Biochemist: The target is the ribosomal protein S18 acetylase RimI from Sphingomonadales: MGEERSQEIESEQAKMHTASAARRWREMVADDLPRVLAIADKCHPDHPEDEAVFRERLELFAGGCCVLEQDGETVGYIICHPATFGHPVPLDTLLGALPDNADVLYIHDISIDLGMRGKGLASEAVDHAKRLARKHDYDRVALVAVNRSQDFWAKHEFMIIADEDIGKALVGYGGASSYMVCDLT

The starting binder is a nanobody: QWQLVESGGGLVQAGGSLRLSCTASGFSISYATMGWYRQTAGNEREWVAFINLRGNTLYADSVKGRFTISRDNAKNTVYLQMNSLKPEDTAVYYCAAYYLNPRHKRDSILYWGQGTPVTVSS

A model of the two together, with the target as the first chain:
Amino acid sequence: MGEERSQEIESEQAKMHTASAARRWREMVADDLPRVLAIADKCHPDHPEDEAVFRERLELFAGGCCVLEQDGETVGYIICHPATFGHPVPLDTLLGALPDNADVLYIHDISIDLGMRGKGLASEAVDHAKRLARKHDYDRVALVAVNRSQDFWAKHEFMIIADEDIGKALVGYGGASSYMVCDLT
Amino acid sequence: QWQLVESGGGLVQAGGSLRLSCTASGFSISYATMGWYRQTAGNEREWVAFINLRGNTLYADSVKGRFTISRDNAKNTVYLQMNSLKPEDTAVYYCAAYYLNPRHKRDSILYWGQGTPVTVSS
Repeated sequence: MGEERSQEIESEQAKMHTASAARRWREMVADDLPRVLAIADKCHPDHPEDEAVFRERLELFAGGCCVLEQDGETVGYIICHPATFGHPVPLDTLLGALPDNADVLYIHDISIDLGMRGKGLASEAVDHAKRLARKHDYDRVALVAVNRSQDFWAKHEFMIIADEDIGKALVGYGGASSYMVCDLT
Repeated sequence: QWQLVESGGGLVQAGGSLRLSCTASGFSISYATMGWYRQTAGNEREWVAFINLRGNTLYADSVKGRFTISRDNAKNTVYLQMNSLKPEDTAVYYCAAYYLNPRHKRDSILYWGQGTPVTVSS
């Protein structure tokens, strides 16, 4: 969440790394969770989330949970799930169930292992999340950005959406957070 | 029916100023986050600025302190005041609106303008 924006040099360097190393996104499985949690702890040391949150997301919507492998090692992950537009999800909170009338794909978390920063991987992860949204017939992607990452997300065509109810829902994220939406159509 | 129309672009010398306007028709910007993007040939669109429904603003680092986004809901128009212009500000500037449907948020819609070219000469 907070580290991606400063390291995005996407053009020729990212293409060179992709061409020279085996790197792929694959579905997350339960056996990935210890490594996913280790990455999360490094990327979000001040906002840890319980393993139960990660496990629930995988159980509720495995098709939105992916790991990035490089040379057989997990170096990043995506967790997303169907959600209701305009309703940010609180941190460290179980969903219980997916909403019956979901109309957006919500990015809960994208994290790239700190040793892999500066290689354009955060942008690759965002592009992959957009592909997941299209695959699952969502034409919008939503997330909560901390203030420092808003310009990164804006470069990926996310726009800030605000109203009184969204503001109330963002209380647990701190005063610098924004609910952001990308329209894929 | 619903559209955004940009105006105010043109040729200006470095160090100069321009004010871009974007007028909406068919919907009220009172219910929209408004933004400006820009694009040079052969590149992806670059975000410039946002202003939300409550008037809070956010700017790209490359324009902070030089550009100001504002809105006039009575005229259904958003502005981009561009000061201290540099040759690297040369681009086609696009207005964007994310209309937040006040009755049904899930029916919210993104609109784009056709763009207005800005050329900053040395």

Where does it sit?

Structural biologist: Along the target's loop from E157 to D163, flanked by helix residues Q150 to K155, loop residue F85, and strand residues including R140, V181 and D183. Nothing here is measured; all structures and effects on binding are predictions. Numbering runs sequentially along each chain.

Biochemist: In the binder's CDR3, L110 rests against target D183. What does L110→V do?

Structural biologist: It ranks worse than the start, and no reliable binding mode emerges. Valine is shorter and branches nearer the backbone, so it may fit this spot less well.

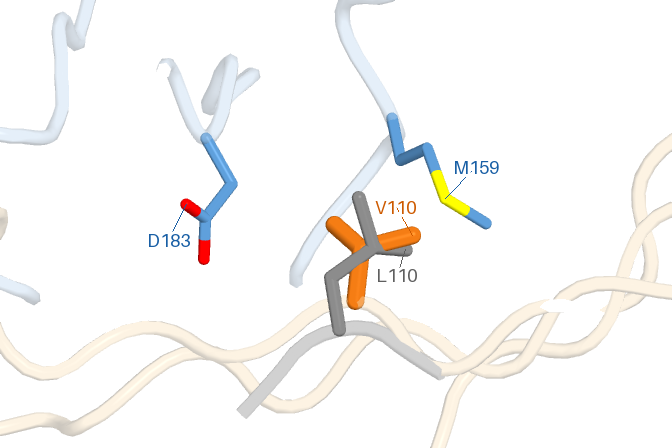
L110→V overlaid on the parent pose near target M159 and D183, with the old side chain gray, the new one orange and target residues blue. The close-ups each come from a single predicted structure, whose polar contacts are dashed; a bond that most other predictions lack is treated as absent in the text.

Biochemist: T33 in CDR1 touches target I160 and hydrogen-bonds to its backbone. What about T33→M?

Structural biologist: That is expected to hurt. The binder's placement becomes uncertain, plausibly because methionine is bulkier and has no hydroxyl for that bond.

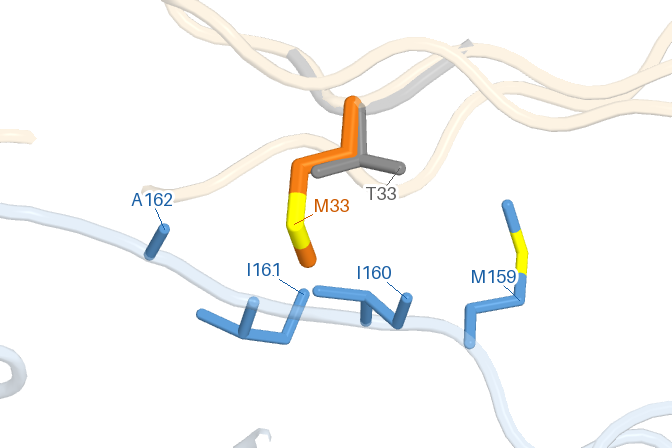
T33→M overlaid on the parent pose beside target M159 to A162.

Biochemist: And F50→L with K105→Y? F50 in CDR2 covers target A154, M159 and I160. K105 in CDR3 lies against target F85 and forms salt bridges with D163 and D165.

Structural biologist: The pair is predicted to be deleterious, leaving no dependable pose. Losing either the ring at 50 or the charge at 105 could matter; this variant cannot separate them.

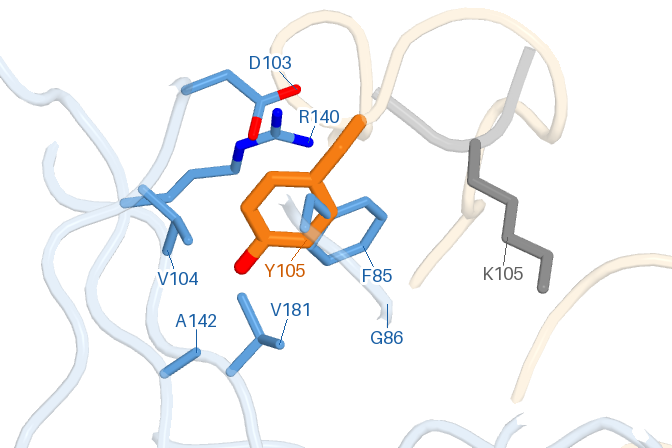
K105→Y overlaid on the parent pose near target F85, D103 and R140.

Biochemist: L58 in CDR2 leans on target Q150. How does L58→R fare?

Structural biologist: It is expected to be a weaker binder. Its contacts are uncertain, but a long, charged side chain may sit less comfortably against this helix than leucine does.

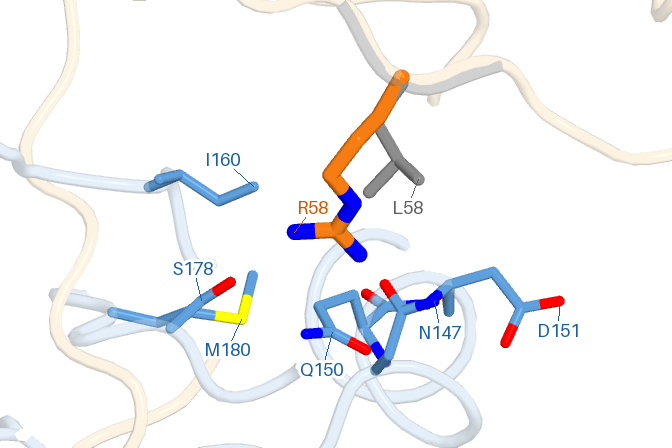
L58→R overlaid on the parent pose near target Q150 and D151.

Biochemist: I109 in CDR3 has no consistent partner on the target. What happens with I109→R?

Structural biologist: This variant ranks better and becomes the parent sequence. R109 lies near target R140, a like charge, which hardly explains the gain. However, binder Y98 now touches and hydrogen-bonds to target D183, and the backbone of binder L110 bonds to it too, so the benefit may be indirect.

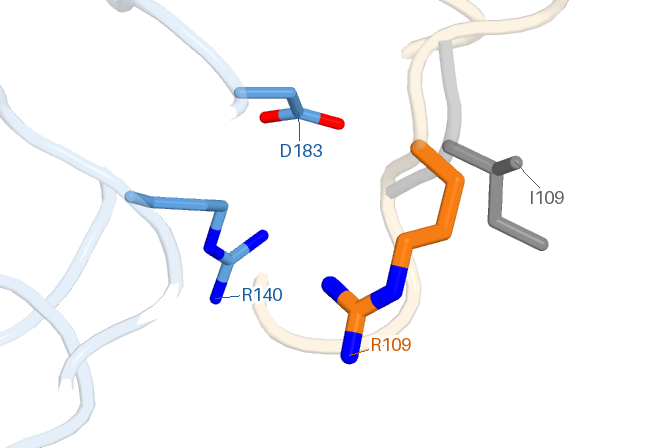
I109→R with target R140 and D183.

Biochemist: Besides target D183, Y98 in CDR3 contacts target F85, M159, I161 and V181. What about Y98→Q?

Structural biologist: It ranks far worse than the parent sequence, with no convincing placement. Glutamine can hydrogen-bond, but probably cannot replace a broad aromatic ring on that hydrophobic patch.

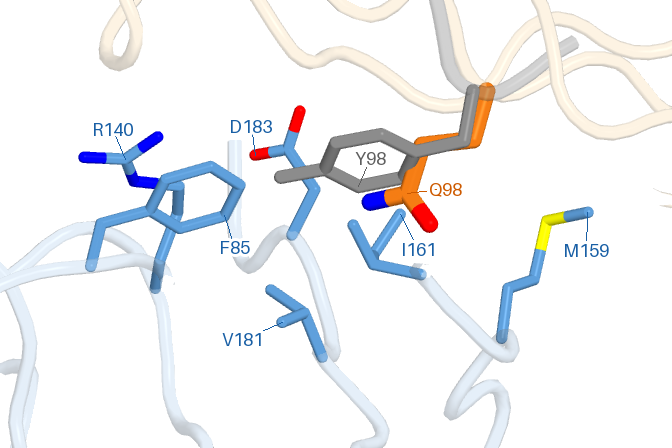
Y98→Q among target F85, M159, I161, V181 and D183.

Biochemist: M34 in CDR1 only grazes target M159. And M34→R?

Structural biologist: That is predicted to be strongly deleterious, and the complex is poorly defined. So faint a contact explains little. This position usually points into a nanobody's core, where a charge could disturb the fold.

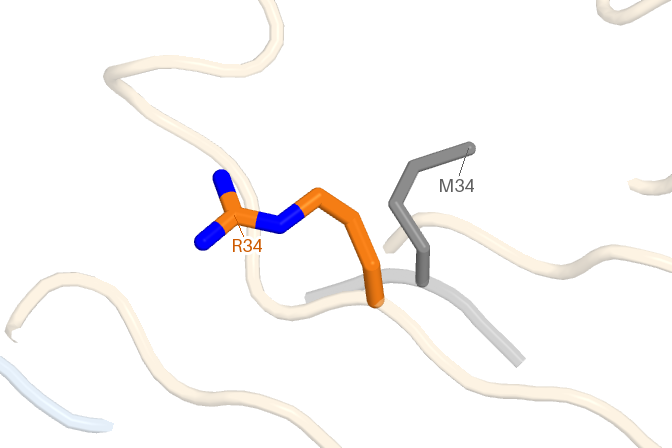
M34→R, with no target residue close enough to draw.

Biochemist: Binder L110 now meets target D183 through both packing and a backbone hydrogen bond. What does L110→T do?

Structural biologist: It is expected to hurt badly, and it yields no trustworthy pose. Threonine, like valine, is short and beta-branched, which suggests that leucine's shape matters.

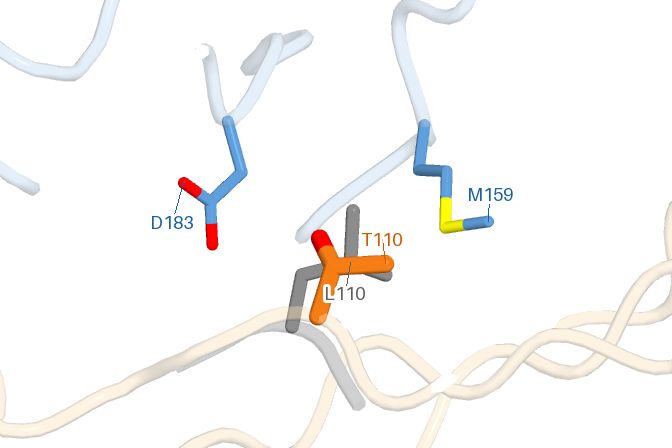
L110→T beside target M159 and D183.

Biochemist: In this parent sequence, K105 contacts target F85 and pairs with D163. How about K105→N?

Structural biologist: A much weaker binder is expected. Its position on the target is unresolved, but short, neutral asparagine would offer neither lysine's charge nor its long aliphatic stem.

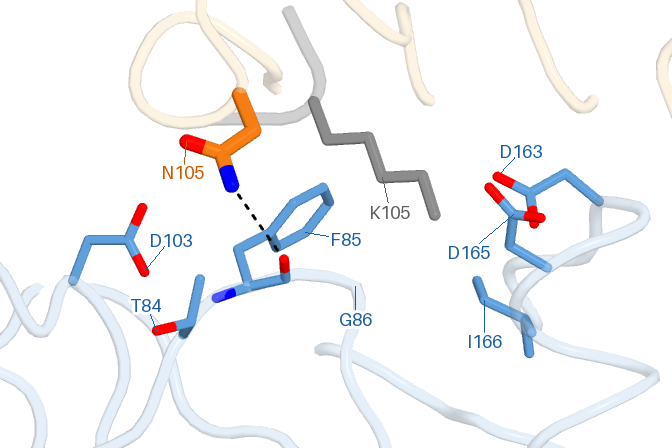
K105→N near target F85, D163 and D165.

Biochemist: What about L53→T together with H104→N? L53 in CDR2 brushes target A162, while H104 in CDR3 makes no lasting contact.

Structural biologist: Together they are predicted to be beneficial, and both enter the parent sequence. T53 still only brushes target A162 and N104 finds no steady partner, though binder R106 gains contact with target N101. The contacts give no clear reason, and neither mutation can take the credit alone.

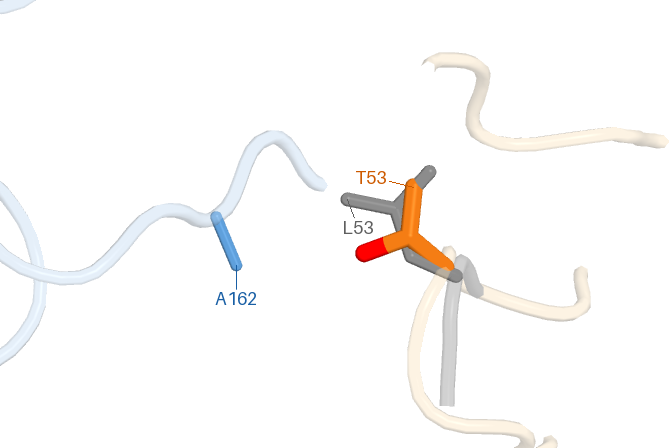
L53→T beside target A162.

Biochemist: N52 in CDR2 also lacks a regular target contact. What comes of N52→T?

Structural biologist: It ranks far better and is carried forward. T52 settles against target I160, and binder L58 reaches target D151. Meanwhile, binder F50 loses a contact with target F158, and binder Y98 lets go of target D183. Threonine's methyl group probably suits the nonpolar isoleucine better than an amide does.

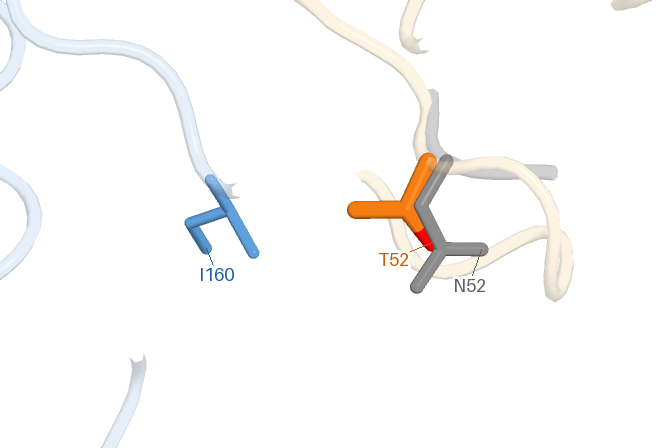
N52→T beside target I160.

Biochemist: Binder L110 still rests on target D183. What about L110→P?

Structural biologist: Against the new parent sequence, it ranks far worse. Proline keeps that contact, and binder R106 and R109 gain contacts with target R140. But binder T33 loses target M159, and binder L58 loses target D151. Proline's constrained backbone may shift how the whole binder sits.

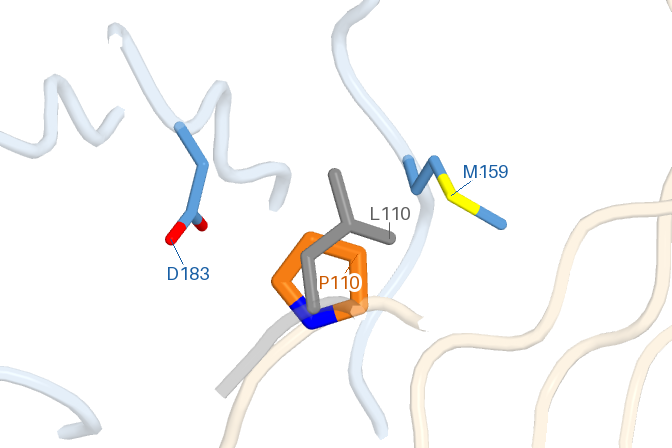
L110→P beside target M159 and D183.

Biochemist: And L58→S with R109→W? L58 touches target Q150 and D151, while R109 sits near target R140.

Structural biologist: The combination is expected to hurt greatly, and no clear binding mode remains. Serine may be too small to cover the helix, or tryptophan may unsettle CDR3; their effects cannot be told apart.

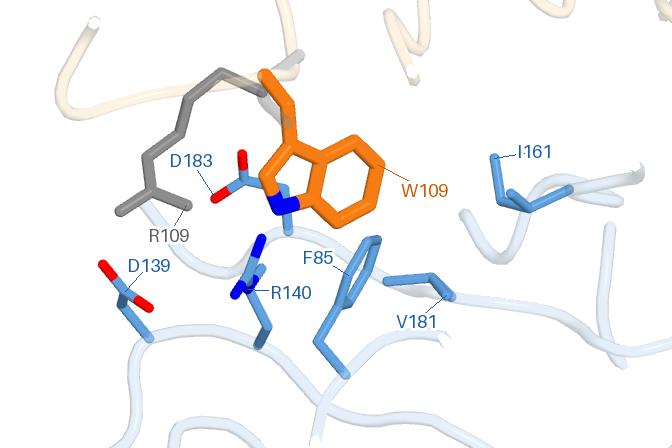
R109→W overlaid on the parent pose near target D139, R140 and D183.

Biochemist: L100 in CDR3 nestles against target F85, I161 and D163. How does L100→R do?

Structural biologist: It is predicted to be highly deleterious. Arginine keeps target I161 and forms a salt bridge with D163, and binder R106 and S108 gain hydrogen bonds to target R140. Yet binder positions 100 and 105 both lose target F85, and contacts with target D151 and N101 also drop out. The added polar bonds apparently cannot repay the lost packing.

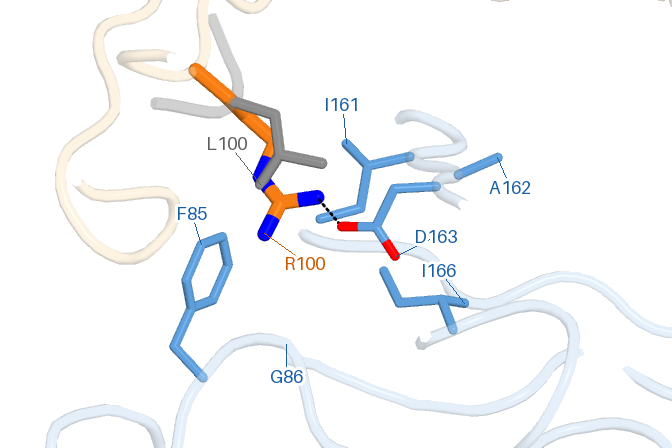
L100→R among target F85, I161 and D163.

Biochemist: What about K105→G, where lysine still meets target F85 and D163?

Structural biologist: This variant is expected to be a far weaker binder. Glycine makes a backbone hydrogen bond to target R140 but gives up both lysine contacts. Binder R45 also loses its salt bridge to target E157, and binder R106 its packing against target N101. As with asparagine, the missing reach and charge are likely causes.

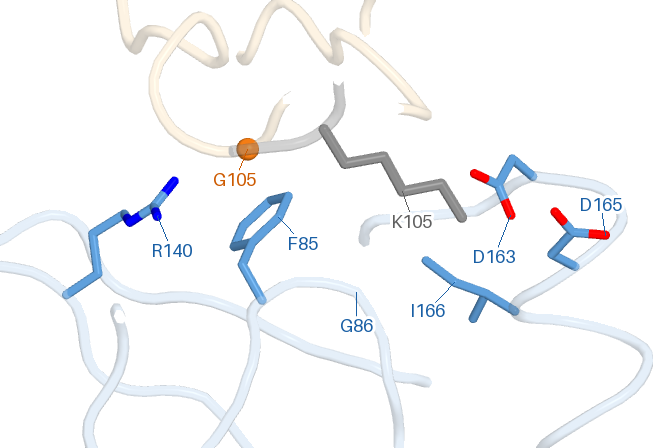
K105→G near target F85, R140 and D163.

Biochemist: Binder F50 now covers target A154, M159, I160 and M180. What does F50→L do alone?

Structural biologist: It is predicted to be neutral, and the parent sequence keeps phenylalanine. Leucine merely skims target A154 and F158 to I160, and binder L58 loses target D151. The ring seems dispensable, which points to K105→Y in the earlier pair, although that had a different parent sequence.

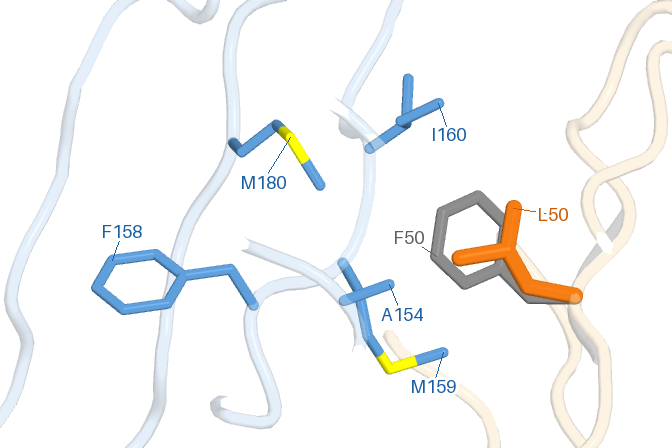
F50→L among target A154, F158, M159, I160 and M180.

Biochemist: Binder T53 now hydrogen-bonds to the backbone of target A162. And T53→S?

Structural biologist: It ranks about the same, so threonine stays. Serine touches target A162 only lightly, and binder R109 is no longer close to target R140. The hydrogen bond may contribute little, or reduced repulsion may offset its loss.

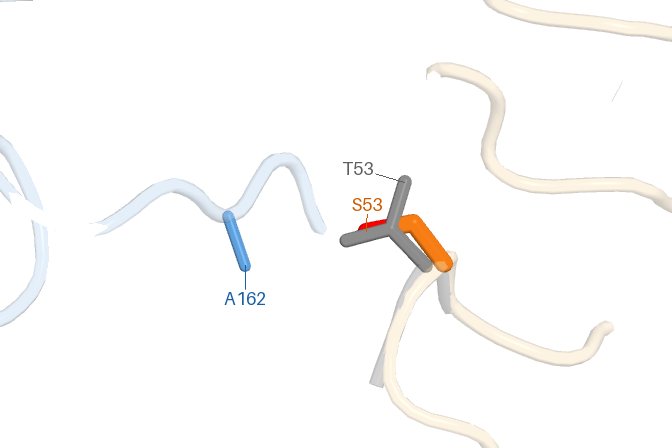
T53→S beside target A162.

Biochemist: Which design ranks best overall?

Structural biologist: The one carrying N52→T, L53→T, H104→N and I109→R. It ranks far better than the start, with a confidently predicted interface. Its sequence is: QWQLVESGGGLVQAGGSLRLSCTASGFSISYATMGWYRQTAGNEREWVAFITTRGNTLYADSVKGRFTISRDNAKNTVYLQMNSLKPEDTAVYYCAAYYLNPRNKRDSRLYWGQGTPVTVSS

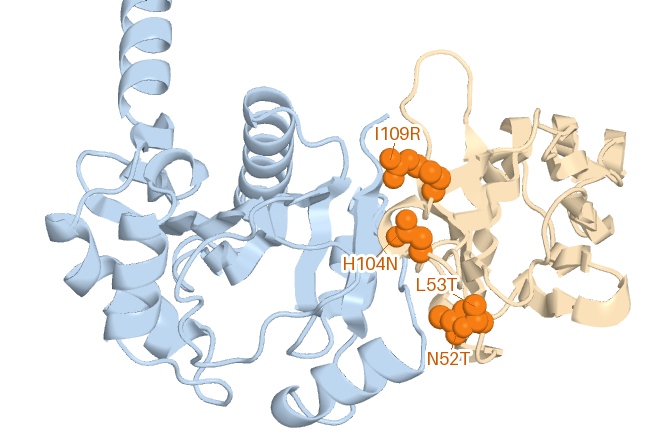
The whole final complex, with the target pale blue, the binder pale orange and side chains that differ from the start as orange spheres.

Biochemist: So what does this target want from a binder?

Structural biologist: The predictions favor covering target F85 and I161 with an aromatic Y98 and an aliphatic L100, while binder K105 supplies both packing and a charge for target D163. Beside target I160, they favor small threonines at binder positions 33 and 52. Leucine is preferred at 110 and probably 58, and arginine at 109, apparently for indirect reasons. Binder R45, K64 and R106 add modelled salt bridges to target E157, D151 and D103, respectively, though no variant tests them.

The binder tolerates leucine at 50 and serine at 53. The predictions argue against a charge at 34, methionine at 33, shortening 105, beta-branching or proline at 110, and trading the hydrophobic packing at 98 or 100 for polar contacts.